Q: What surface of the target does this binder cover? The target is an HPt domain-containing protein from Gammaproteobacteria, and the design is a 77-residue minibinder.

Target sequence: MSIPTPKDQQTLDQLWQLEAERPGLMKELIRLFVADAPKQTRLIHAAYGRRDPEMVRQSAHFLRSGSLALGLSSLAELSRVIEHLPLDSYGSKESDALVLELRAEVHKVLLVLLKQLKDG

Starting design: DRREARERLRHILDFLVALLARLRRRIRRRDDDDDDDDREDLRREAHHVAFLAEELAQQFGDDGRPVDRAIAAARRR

A: Two binder helices cover a mostly helical surface, where leucines, phenylalanines and small residues lie among charged and polar side chains. All structures and outcomes discussed here are computed predictions, unverified by measurement.

Q: Binder A5, in the first helix, and R39, in the second, have no steady contact with the target. Is A5→Q/R39→Y predicted to improve affinity?

A: Yes, predicted affinity improves, making this the best design so far. Binder Q5 and F60 both gain contact with target L18, while Y39 finds no steady partner. That points to Q5, though neither mutation is tested alone.

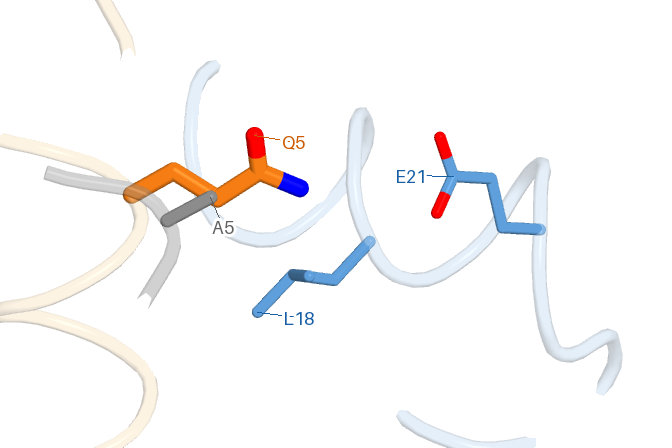
A5→Q beside target L18 and E21, with the old side chain gray, the new one orange and target residues blue. Dashes in these pictures mark polar contacts in a single prediction; a bond that most other predictions lack is treated as absent in the text.

Q: Binder R26 now forms a salt bridge with target D36 and sits near K39, while binder F60 rests against target L18, E21 and R22. With R26→W/F60→I, would binding get stronger?

A: No, it is predicted to weaken greatly. W26 leans on target K39, but I60 makes no steady contact, and binder Q5 and L56 lose their packing. Removing the salt bridge, the phenyl ring or both may be responsible.

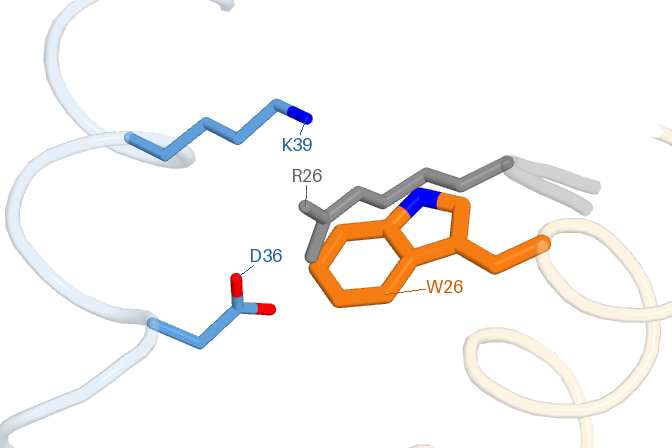
R26→W with target D36 and K39.

Q: Binder E55 pairs with the charge of target R22, which binder F60 also touches. If we introduce E55→N/F60→Y, should we expect improvement?

A: No, expect a decline. Binder N55 and Q59 hydrogen-bond to target R22, but the salt bridge is gone, and Y60 only grazes target E21 and R22. Neutral hydrogen bonds seem not to repay the lost charge pairing and packing.

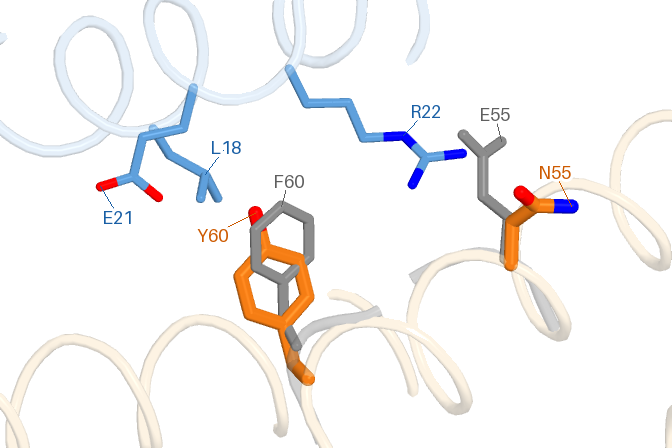
E55→N/F60→Y with target L18, E21 and R22.

Q: In the first helix, R8 contacts target L15, L18 and the L68 backbone. Binder F15 nestles among target L29, L32, F33, F62, S65, G66 and A69, and binder R22 meets target D36, Q40 and F62. What is the impact of R8→K/F15→H/R22→A?

A: Predicted binding strength falls sharply, and the binder can no longer be placed reliably. A polar histidine may suit that largely nonpolar pocket poorly, but three well-connected residues change at once.

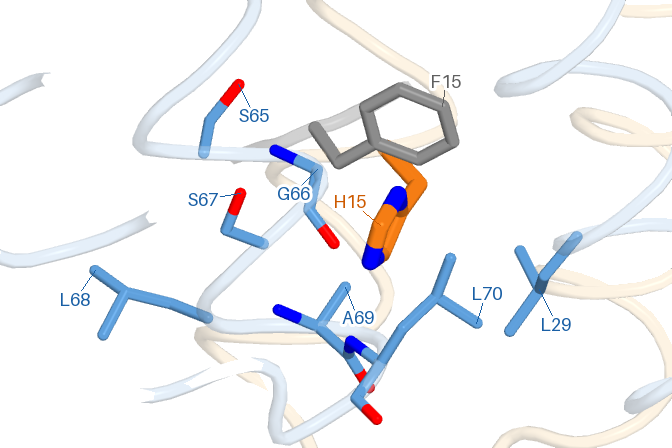
F15→H laid onto the earlier design's pose, with target L29 and S65 through L70.

Q: Binder D1, in a loop, has no steady target contact, and binder A18 just brushes target S65. Can you tell me whether D1→S/A18→E improves affinity?

A: Yes, computed affinity improves, and both mutations carry forward. E18 reaches target H61, while S1 stays unengaged. Binder Q5 gains a hydrogen bond to target E21, and binder R22 trades target D36 and Q40 for the Q58 backbone. Glutamate's longer reach is a plausible cause, though it is not isolated.

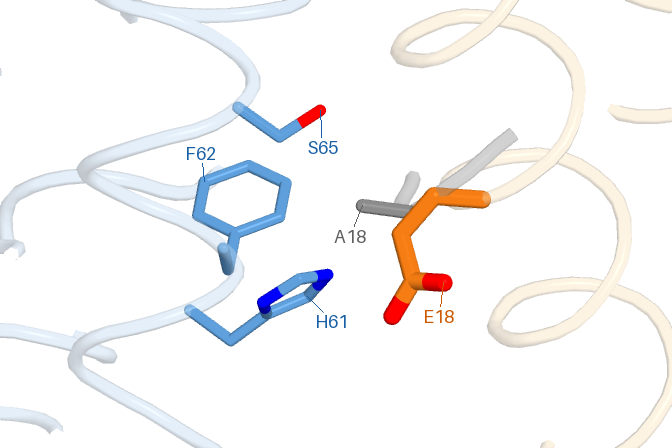
A18→E with target H61, F62 and S65.

Q: Binder R22 now touches target F62 and the Q58 backbone, and V49, in the second helix, lies against target L32. If the binder carried R22→S/V49→F, would it bind more strongly?

A: No, modelled binding would be far weaker. S22 hardly reaches target D36, while F49 still meets target L32. Serine is probably too short to replace arginine, and the bulkier F49 may add strain.

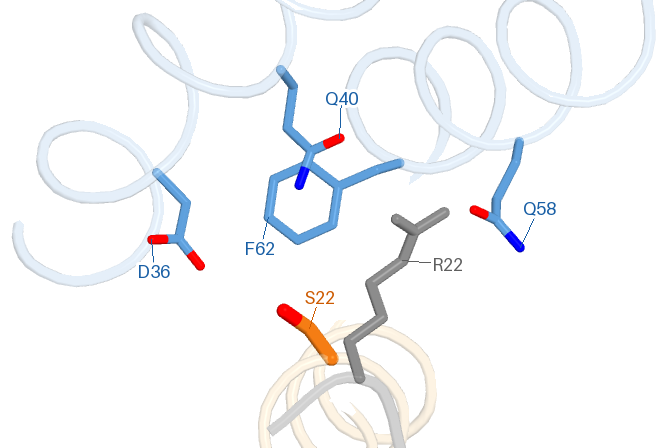
Binder R22→S with target D36, Q40, Q58 and F62.

Q: Binder F15 fills its pocket, while L52, in the second helix, only skims target R22, L25 and E28. Should we expect F15→Q/L52→Y to help?

A: No, expect a steep decline, with no dependable bound arrangement. Burying a polar amide in place of the phenyl ring is a likely cost, although Y52 could contribute.

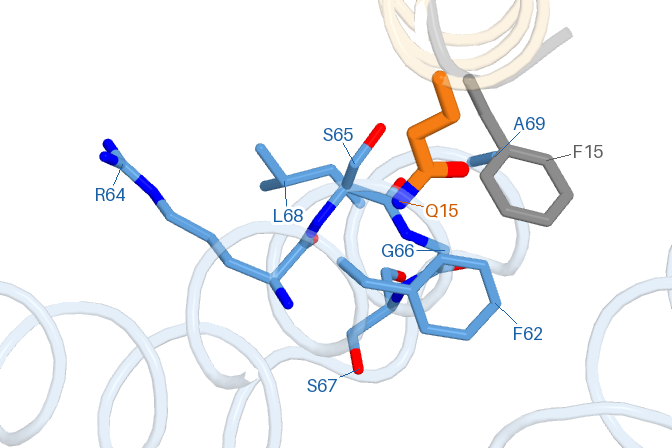
F15→Q laid onto the earlier design's pose, with target F62 and R64 through A69.

Q: Binder R22 holds target Q58 and F62, and binder R26 lies near the like charge of target K39. How does R22→K/R26→K affect binding strength?

A: Predicted strength decreases. K22 keeps target F62 and forms a salt bridge with D36, but loses the Q58 backbone hydrogen bond. K26 still faces target K39. Arginine's broad, hydrogen-bonding tip may matter beyond its charge.

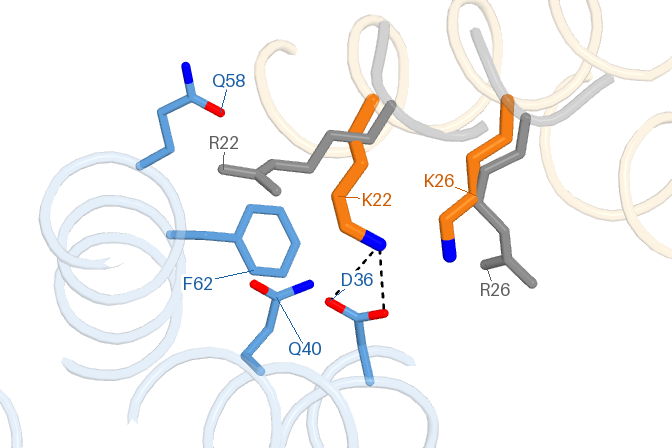
Binder R22→K/R26→K with target D36, Q40, Q58 and F62.

Q: Binder E18 rests on target H61, and binder V49 on target L32. Does E18→S/V49→Y improve affinity?

A: No, predicted affinity drops heavily, and no trustworthy pose emerges. Both mutants with an aromatic residue at binder position 49 fare badly, which suggests crowding, but each also loses another contacting side chain.

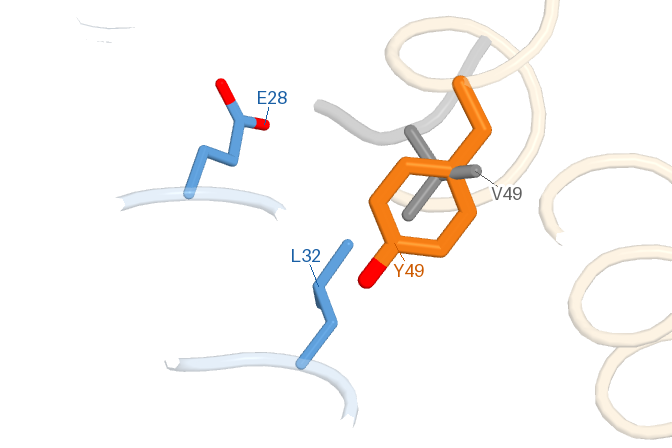
V49→Y with target E28 and L32.

Q: In the second helix, E45 lies against target L32, and binder L52 lightly touches target R22, L25 and E28. Would E45→K/L52→K strengthen binding?

A: No, it is expected to weaken instead. K45 scarcely touches target L32, K52 has no steady partner, and binder E55 loses its salt bridge. Binder F15 also slips off target L32. Added positive charge may be unwelcome near target R31 and R22.

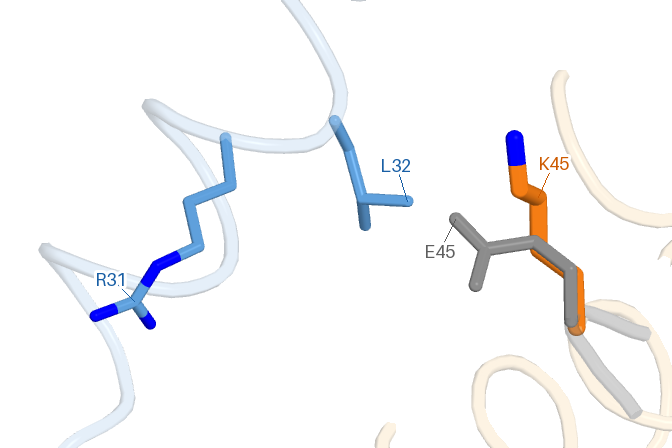
E45→K with target R31 and L32.

Q: Binder F15 is surrounded by target L32, F33, F62, S65, G66 and A69. If we introduce F15→D alone, should we expect improvement?

A: No, expect a large decline, with the binder's placement left uncertain. This single mutation isolates position 15. Aspartate probably leaves the pocket underfilled and brings a charge that is costly to take out of water.

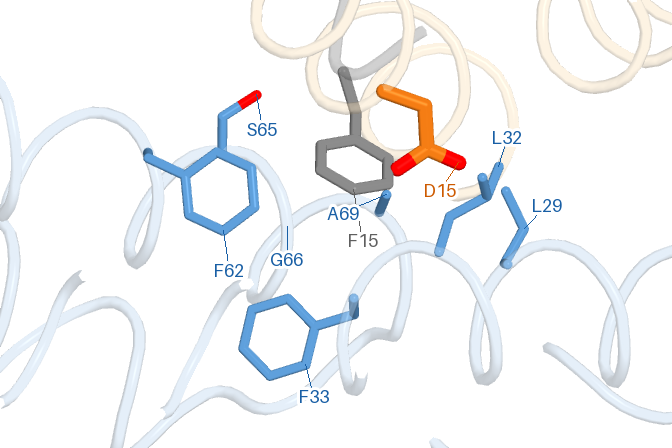
F15→D laid onto the earlier design's pose, with target L29, L32, F33, F62, S65, G66 and A69.

Q: Binder E45 sits against target L32. What does E45→Y do to binding strength?

A: Computed strength decreases greatly. Y45 still touches target L32, but binder V49 no longer does, and new contacts along the first helix do not compensate. The ring may displace V49. Since lysine here also accompanies a decline, the negative charge may matter too.

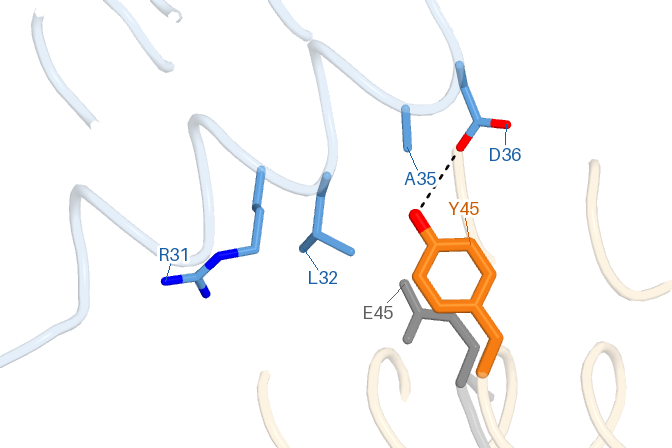
E45→Y with target R31, L32, A35 and D36.

Q: Binder L19, in the first helix, also leans on target L32. Can you tell me whether L19→V improves affinity?

A: Yes, predicted affinity improves, and this becomes the best design so far. V19 only grazes target L32 and F62, binder L16 gains target L29, and binder Q5 loses target L18 and E21. The contacts do not clearly explain the gain, though a smaller side chain may let the helix settle better.

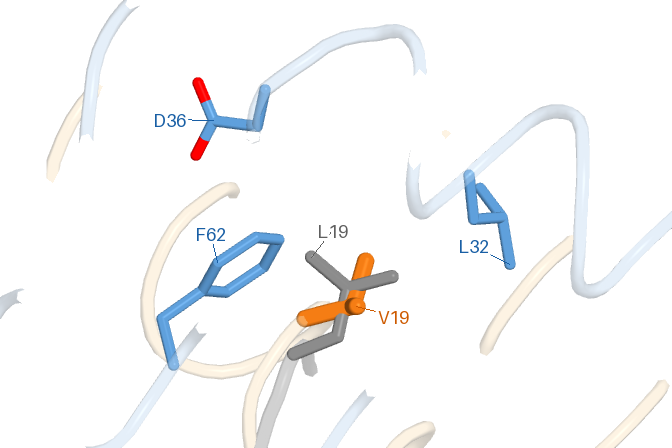
L19→V with target L32, D36 and F62.

Q: Binder Q5 now lacks a steady contact, while F15 remains in its pocket. If the binder carried Q5→N/F15→E, would binding get stronger?

A: No, it is predicted to be much weaker, with no reliable pose. Glutamate is the likelier cause, since aspartate alone at that position has a similar effect.

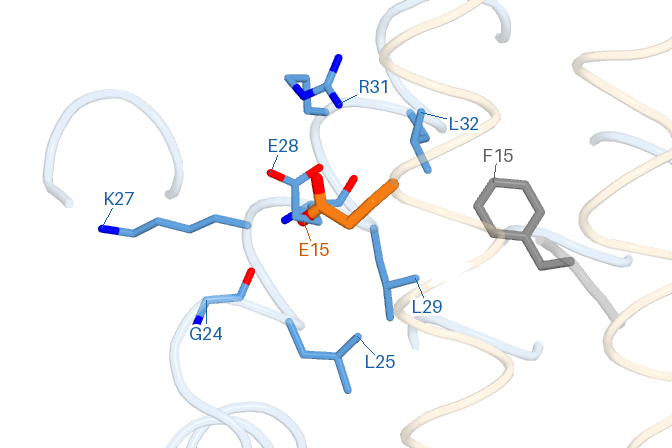
F15→E laid onto the earlier design's pose, with target residues including L25, E28, L29 and L32.

Q: Binder R8 now only brushes target Q14, L15, L18 and A69. On the same binder helix, L9 and R30 have no steady target contact. Should we expect R8→Q/L9→V/R30→A to improve the binder?

A: Yes, improvement is expected, and all three carry forward. Q8 fits against target Q14, L15 and L18 and hydrogen-bonds to the L68 and A69 backbone. V9 reaches target L18, binder E4 and Q5 engage target Q14, and A30 stays unengaged. The shorter, neutral glutamine may fit better than arginine, though the credit cannot be divided.

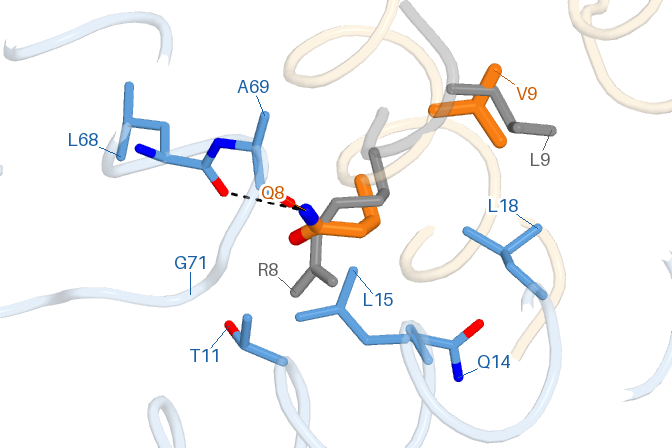
R8→Q/L9→V with target residues including Q14, L15, L18, L68 and A69.

Q: Binder Q5 now touches target L18 and hydrogen-bonds through its own backbone to target Q14. What is the impact of Q5→H?

A: Predicted binding strength is essentially unaffected, so Q5 stays. Histidine keeps both contacts, presumably because a backbone hydrogen bond needs no particular side chain and either residue can cover target L18.

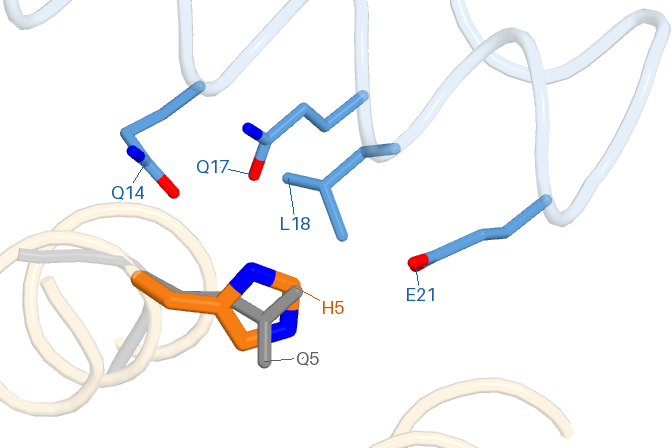
Q5→H with target Q14, Q17, L18 and E21.

Q: Binder H11, in the first helix, rests on target L68. Does H11→I improve affinity?

A: No, modelled affinity is about steady, and H11 is retained. I11 touches both target L68 and A69, so a little more nonpolar contact seems to offer no advantage here.

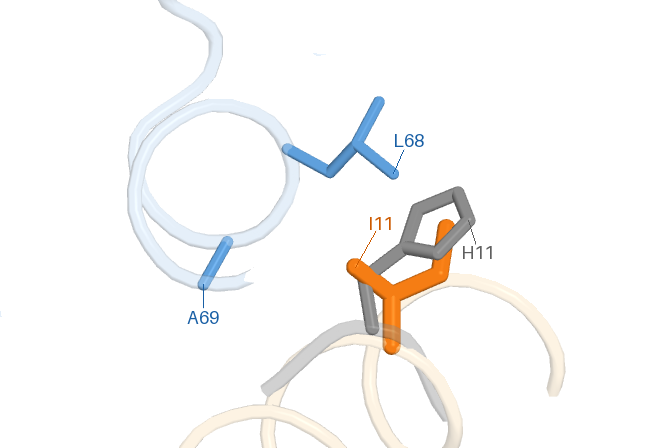
H11→I with target L68 and A69.

Q: Which design is best overall?

A: The one carrying D1→S/A5→Q/R8→Q/L9→V/A18→E/L19→V/R30→A/R39→Y. It is predicted to bind far better than the starting design, and its interface is modelled with confidence.

Final design: SRREQREQVRHILDFLVEVLARLRRRIRRADDDDDDDDYEDLRREAHHVAFLAEELAQQFGDDGRPVDRAIAAARRR

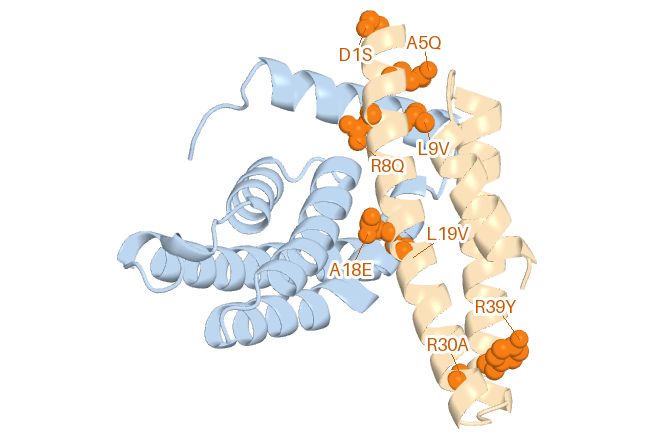
The whole final complex, with the target pale blue, the binder pale orange and side chains that differ from the start as orange spheres.

Q: What does this target want from a binder?

A: Most clearly, the predictions favor phenylalanine at binder position 15, in the pocket lined by target L29, L32, F33 and F62. Along that helix, they favor Q8 against the target's L68 and A69 backbone, Q5 and V9 on target L18, and E18 on target H61, although each arrives with other mutations. Binder position 19 prefers valine to leucine, and 22 appears to want arginine, reaching target D36, Q40, Q58 and F62. Positions 5 and 11 allow some latitude.

On the second helix, the predictions favor acidic E45 and E55 opposite target R31 and R22, a compact V49 on target L32, and F60 against target L18 and E21. They argue against polar or charged residues at binder position 15 and tyrosine at 45. Less certainly, they discourage shortening binder R22, replacing F60, putting an aromatic ring at 49, or adding lysines at 45 and 52.